A protein surface that mixes hydrophobic side chains, charged groups and exposed backbone poses a chemical problem: a binder has to cover the greasy parts without stranding polar groups away from water or a hydrogen-bond partner. The site considered here was such a surface, on an archaeal thioredoxin-like fold domain-containing protein (possibly just one domain of it), and the binder was a nanobody. All structures and outcomes were computed predictions, and none was measured in an experiment.

Target sequence: MKIEVFHSDPPCKKCQKSSEIAKKVAEEFEDITVEDFGPNDGRFDELGIMMTPTTVIEEQILKQGGVPREEEVRKAIQKFKGD

Starting nanobody: EVQLQASGGGLVQPGGSLRLSCAASGIPVSTADMSWYRQAPGKQREVVATIFVFGSAFYQDSVEGRFTISRDMAKNTVYLQMNSLKPEDTAVYFCNAVLRRGGIRSYWGQGTQVTVSS

Predicted complex (target, then binder):
Amino acid sequence: MKIEVFHSDPPCKKCQKSSEIAKKVAEEFEDITVEDFGPNDGRFDELGIMMTPTTVIEEQILKQGGVPREEEVRKAIQKFKGD
Amino acid sequence: EVQLQASGGGLVQPGGSLRLSCAASGIPVSTADMSWYRQAPGKQREVVATIFVFGSAFYQDSVEGRFTISRDMAKNTVYLQMNSLKPEDTAVYFCNAVLRRGGIRSYWGQGTQVTVSS
């Protein structure tokens, strides 16, 4: 399972917090990868990301333009692992 | 084929309300990020509201607190409830669907006119 955090260059405070939350929650589960992307990585265009921070799980937007809550990240992971 | 049919526009006085509907076929609305855009004469098309696959919503600052995006999975339809309408909300409103998994794909419906005038 892949979680992707899209950040500004340099990463803003909210961007750093989003990445920290994703990594923290991912540790509760097995086989979760968390990656960070800046605007020059091309991944923005592939997924149509228009704002930062944006948190993505399995190519679906979880939160755009803000920091997700830990419970939101956890529920999204559980949805993909349980379903 | 994916089709999006927008409806519910009309003429309304300032302070009034309208509800726009976007009936989708060819995709479940639960599988796409669904958006309303608007375009006023002489202006660029702008996003008004989005409901994401996970159920979170995004609103443009100028409409937050007045507009509500929602979806009905049984009817495969997305709504935009527009309250406290202002003349500056006058525009053609468009429904949009974006699927991101396996490569981004975007679909547009025809517009519906909203006119807010005395």

Residues were numbered sequentially along each chain, not by an antibody scheme. In the starting model, the binder's CDR2 supplied mostly packing: Phe52 lay against target Ile61 and Gln64, Val53 against Gln60, Phe54 against a patch around Leu62 and Phe80, and Phe58 against Met51. Binder Ser56 and the CDR3 residues Arg100, Arg101 and Gly102 made hydrogen bonds to the target. This design was the initial running best.

The first variant, p.Ala57Leu, was a better predicted binder. Neither alanine nor leucine at this CDR2 position kept a stable contact with the target, so the contacts did not explain the gain. The larger side chain may have supported the neighbouring binder residues. The edit was carried forward.

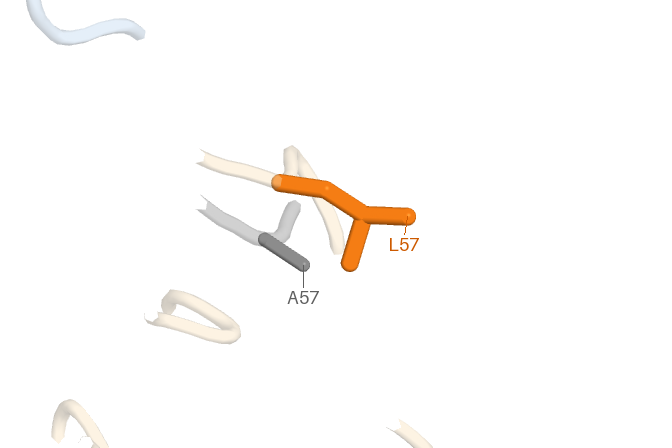
The p.Ala57Leu edit, with the old side chain gray and the new one orange; target residues, blue in close-ups, were too distant to draw here. The close-ups each come from a single predicted structure, whose polar contacts are dashed; the description keeps to bonds found in a majority of the models.

The pair p.Phe58His/p.Arg101Tyr was predicted to be very harmful. Binder Phe58 had rested on target Met51, while Arg101 had formed a salt bridge with target Glu58, hydrogen-bonded to its backbone and lain along Glu59 and Gln60. The variant could not be placed reliably on the target. Histidine is more polar than phenylalanine and tyrosine lacks arginine's charge, so either edit could have been responsible.

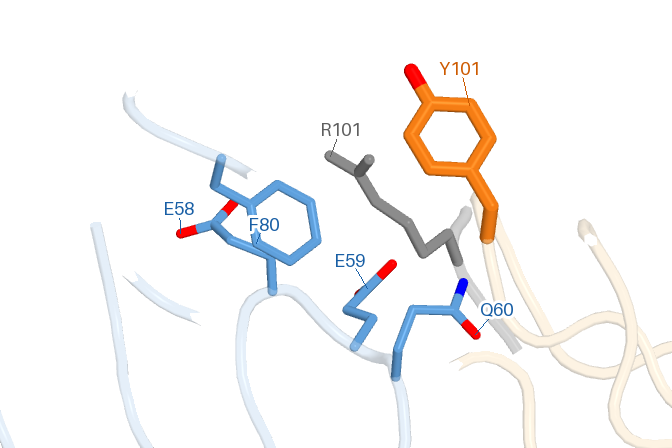
The p.Arg101Tyr edit beside target Glu58, Glu59, Gln60 and Phe80.

With p.Arg100His, the nanobody became a far poorer predicted binder. Arg100 had reached from CDR3 to hydrogen-bond with the backbone of target Leu47 while packing against Ile61. With histidine, no dependable binding arrangement emerged. A short ring probably could not replace a long side chain that offers a packing surface along its stem and hydrogen-bond donors at its tip.

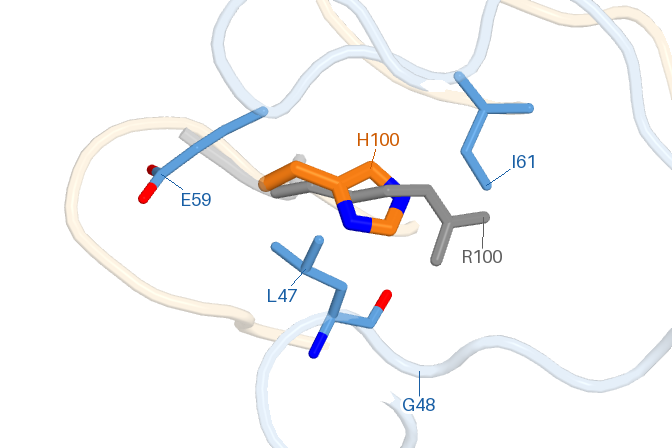
The p.Arg100His edit with target Leu47, Gly48, Glu59 and Ile61.

In CDR2, p.Phe54Tyr/p.Phe58His was predicted to be harmful. Phe54 had contacted target Gln60, Ile61, Leu62, Ala76 and Phe80, of which tyrosine kept only Leu62 and Ala76. His58 still met target Met51, but binder Arg101 lost its hydrogen bond to the backbone of target Glu58. The added hydroxyl may have fitted poorly in a largely hydrophobic patch, although its effect could not be separated from that of the histidine.

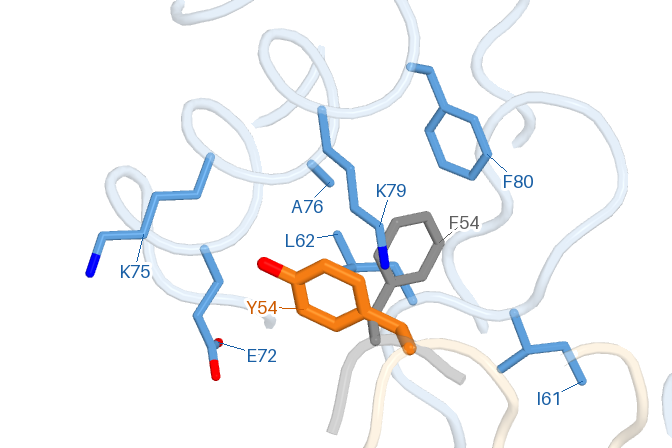
The p.Phe54Tyr edit among target Ile61, Leu62, Glu72, Lys75, Ala76, Lys79 and Phe80.

The single edit p.Arg101Leu gave a poorer predicted binder. Arginine's salt bridge and hydrogen bond to target Glu58 disappeared, and leucine only grazed that residue, Glu59 and Gln60. The backbone of neighbouring binder Gly102 also lost its hydrogen bond to target Glu59. A nonpolar side chain seemed ill suited to this acidic turn, and the disturbance extended beyond the edited residue.

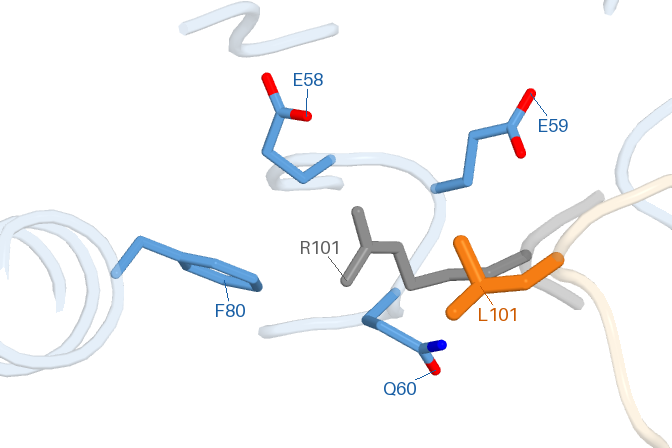
The p.Arg101Leu edit near target Glu58, Glu59, Gln60 and Phe80.

Combining p.Phe52Gly/p.Arg101Gln produced a much poorer predicted binder. Phe52 had covered target Ile61 and Gln64, and Arg101 had paired with target Glu58; the new complex was too uncertain for contacts to be assigned. Glycine removes the ring and loosens the backbone, while glutamine can hydrogen-bond but cannot form a salt bridge. Both loops may have lost their hold, but neither edit was tested alone.

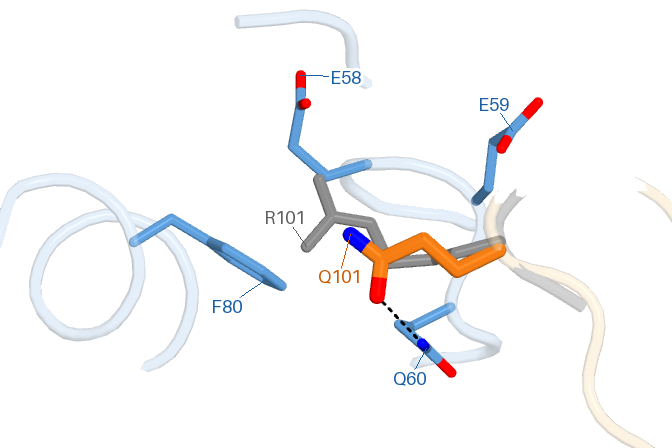
The p.Arg101Gln edit with target Glu58, Glu59, Gln60 and Phe80.

Within CDR3, p.Arg100Tyr/p.Gly102Tyr was predicted to be strongly harmful. Before the change, Arg100 had engaged target Leu47 and Ile61, and the Gly102 backbone had bonded to target Glu59. Afterwards the nanobody had no well-defined position. Losing arginine might have been enough, given the earlier histidine result, but a bulky ring in place of glycine could also have restricted the shape of the loop.

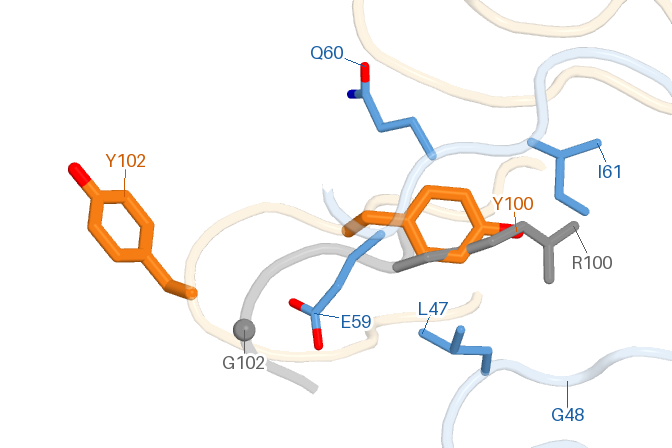
The p.Arg100Tyr/p.Gly102Tyr variant laid onto the earlier design's pose, with target Leu47, Gly48, Glu59, Gln60 and Ile61.

The variant p.Phe54Pro was a poorer predicted binder. Phenylalanine had spanned from the target strand at Gln60 to Leu62 across to the helix bearing Ala76 and Phe80, whereas proline touched only Ile61. Its small ring probably left the space between strand and helix unfilled, and it may also have constrained the CDR2 backbone. The running best still carried only p.Ala57Leu.

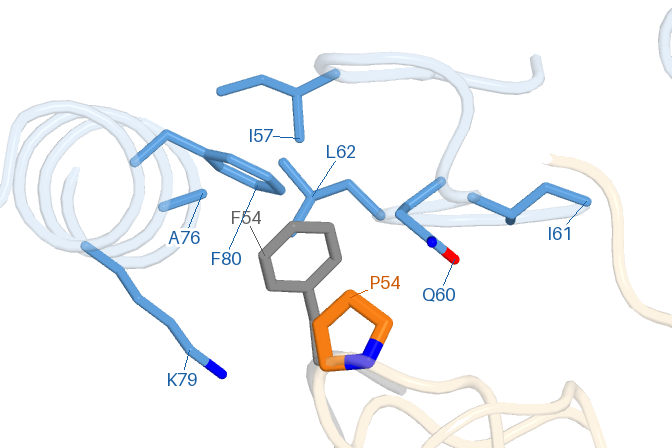
The p.Phe54Pro edit among target Ile57, Gln60, Ile61, Leu62, Ala76, Lys79 and Phe80.

Together, p.Phe58Trp/p.Ile104Leu were predicted to be helpful. Tryptophan preserved the contact with target Met51 using a broader ring. In CDR3, Ile104 had merely brushed target Glu46, Leu47 and Gly48, but leucine settled against Leu47 and Gly48. Binder Phe54 also gained a contact with target Ile57. Leucine branches farther from the backbone than isoleucine, which may have improved the fit, though the gain could not be assigned to either edit. Both entered the running best.

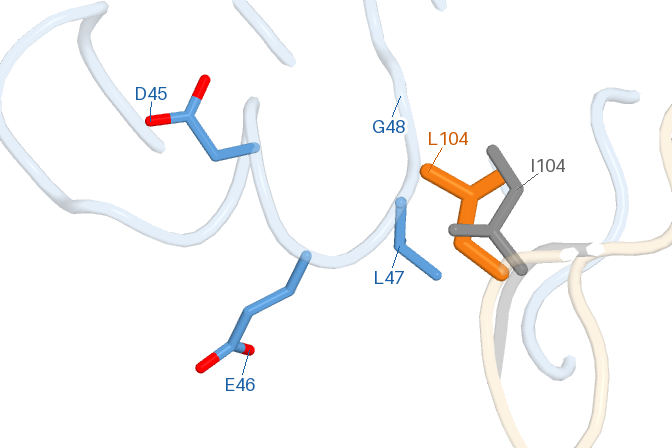
The p.Ile104Leu edit beside target Asp45, Glu46, Leu47 and Gly48.

On that background, p.Ser56Leu was predicted to be harmful. The CDR2 serine had hydrogen-bonded to the backbone of target Leu62. Leucine instead leaned on target Leu62, Lys63 and Glu72, and binder Phe54 no longer reached target Ile57. Touching more residues apparently did not repay the lost hydrogen bond, perhaps because the new neighbours were charged and offered a hydrophobic side chain little.

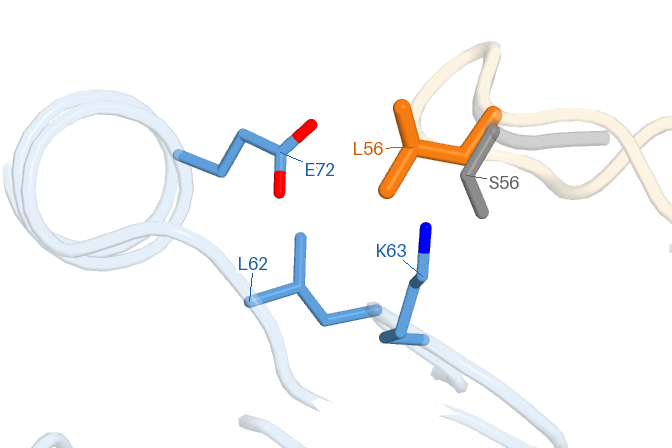
The p.Ser56Leu edit with target Leu62, Lys63 and Glu72.

Introducing p.Leu104Phe made a poorer predicted binder. The ring met the same target residues as leucine, Leu47 and Gly48, while the contact between binder Phe54 and target Ile57 dropped away. These differences explained little. The extra bulk found no new partner and may have nudged the nanobody out of its preferred position.

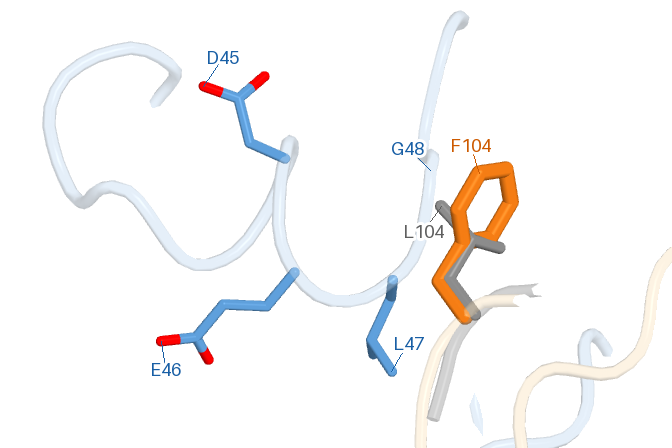
The p.Leu104Phe edit near target Asp45, Glu46, Leu47 and Gly48.

The edit p.Phe54Leu gave a far better predicted binder and was kept in the running best. Leucine retained target Gln60, Leu62 and Phe80, gave up Ile57, Ile61 and Ala76, and added Lys79. A flexible aliphatic side chain may have fitted between strand and helix more comfortably than a flat ring, while reaching farther than proline. The result also suggested that contact with target Ile57 was dispensable, and so an unlikely explanation for the preceding two outcomes.

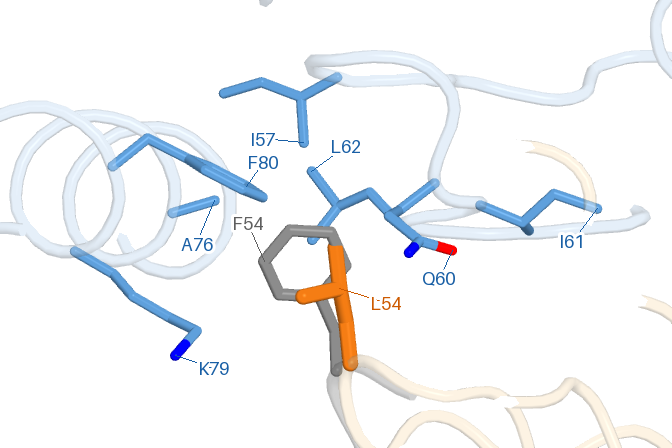
The p.Phe54Leu edit among target Ile57, Gln60, Ile61, Leu62, Ala76, Lys79 and Phe80.

At the same position, p.Leu54Lys was predicted to be severely harmful. Leucine's packing against target Gln60, Leu62, Lys79 and Phe80 gave way to a complex that could not be modelled with confidence. In the earlier arrangement, lysine would have brought a positive charge into a hydrophobic patch and close to target Lys79. The cost of shedding water, along with charge repulsion, was a plausible cause.

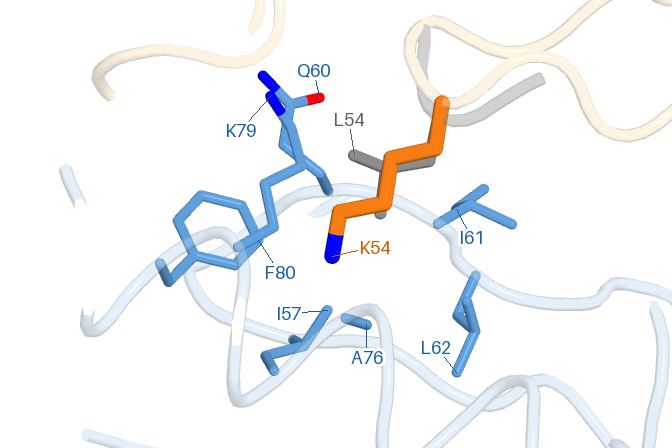
The p.Leu54Lys variant laid onto the earlier design's pose, with target Ile57, Gln60, Ile61, Leu62, Ala76, Lys79 and Phe80.

The variant p.Phe52Ile was a much poorer predicted binder. Phenylalanine had lain over target Ile61 and Gln64, whereas isoleucine contacted Ile61 and Leu62. Binder Leu54 lost touch with target Gln60, and Ser56 lost its bond to the target Leu62 backbone, although Arg100 gained packing against target Leu47. Hydrophobicity alone seemed insufficient here: the flat ring probably helped to align the rest of CDR2 with the target strand.

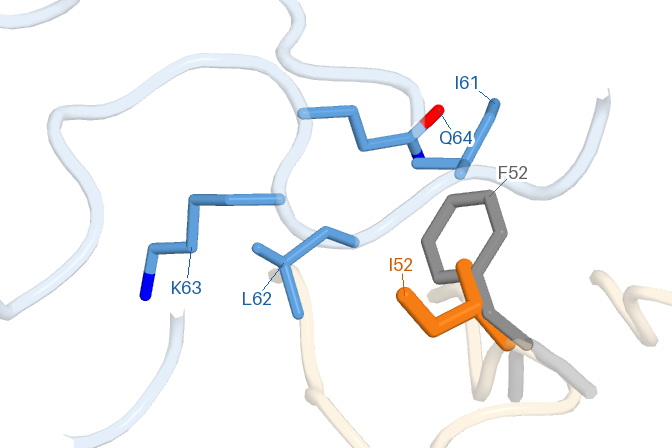
The p.Phe52Ile edit beside target Ile61, Leu62, Lys63 and Gln64.

In CDR3, p.Arg100Ile was predicted to be very harmful. In the running best, arginine had hydrogen-bonded to the backbones of target Leu47 and Gly48 and rested on Ile61. Isoleucine has neither the reach nor the side-chain donors for those bonds, and the variant found no trustworthy placement. Taken with the histidine result, this pointed to a need for arginine's length and polar tip together.

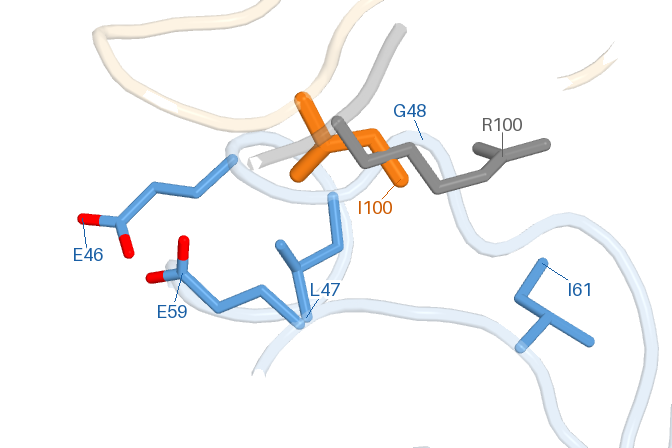
The p.Arg100Ile edit with target Glu46, Leu47, Gly48, Glu59 and Ile61.

With p.Leu104Lys, the design was a poorer predicted binder. Lysine kept leucine's contact with target Gly48 and formed a backbone-to-backbone hydrogen bond with Glu46, but no longer packed against Leu47. Binder Arg101 also drew away from target Glu59. No salt bridge appeared despite the nearby target Asp45 and Glu46, so the edit seemed to sacrifice hydrophobic packing for a charge that went unpaired.

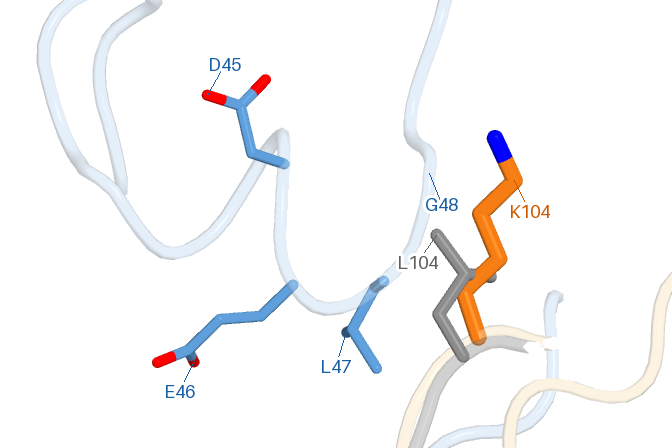
The p.Leu104Lys edit near target Asp45, Glu46, Leu47 and Gly48.

The best design overall carried p.Phe54Leu/p.Ala57Leu/p.Phe58Trp/p.Ile104Leu. It was a far better predicted binder than the starting nanobody, and its interface was modelled with confidence.

Final sequence: EVQLQASGGGLVQPGGSLRLSCAASGIPVSTADMSWYRQAPGKQREVVATIFVLGSLWYQDSVEGRFTISRDMAKNTVYLQMNSLKPEDTAVYFCNAVLRRGGLRSYWGQGTQVTVSS

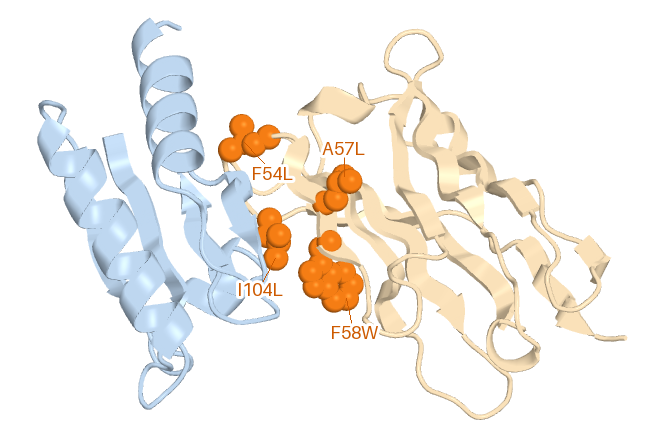
The whole final complex, with the target pale blue, the binder pale orange and the side chains that differed from the start as orange spheres.

The predictions favored a binder that covered the target strand from Gln60 to Gln64 with closely fitting hydrophobic side chains and made hydrogen bonds to exposed backbone. In CDR2, that meant aromatic Phe52 over target Ile61 and Gln64, aliphatic Leu54 against Gln60, Leu62, Lys79 and Phe80, and small, polar Ser56 at the Leu62 backbone. Binder Val53 touched target Gln60 but was never varied, and Leu57 was favored without any steady contact. Binder Trp58, on target Met51 and Gln64, and Leu104, on target Leu47 and Gly48, were favored as a pair.

In CDR3, the clearest preference was for Arg100, bonded to the backbone of target Leu47 and Gly48. Binder Gly102 supplied a backbone hydrogen bond to target Glu59, though it was never edited alone. Arginine was preferred to leucine at binder position 101, yet in the final model it only packed against target Glu59, so its earlier salt bridge did not appear essential. The predictions argued against replacing binder Arg100 or the ring of Phe52, against proline or lysine at 54, against trading the hydrogen bond at 56 for hydrophobic bulk, and against phenylalanine or lysine at 104.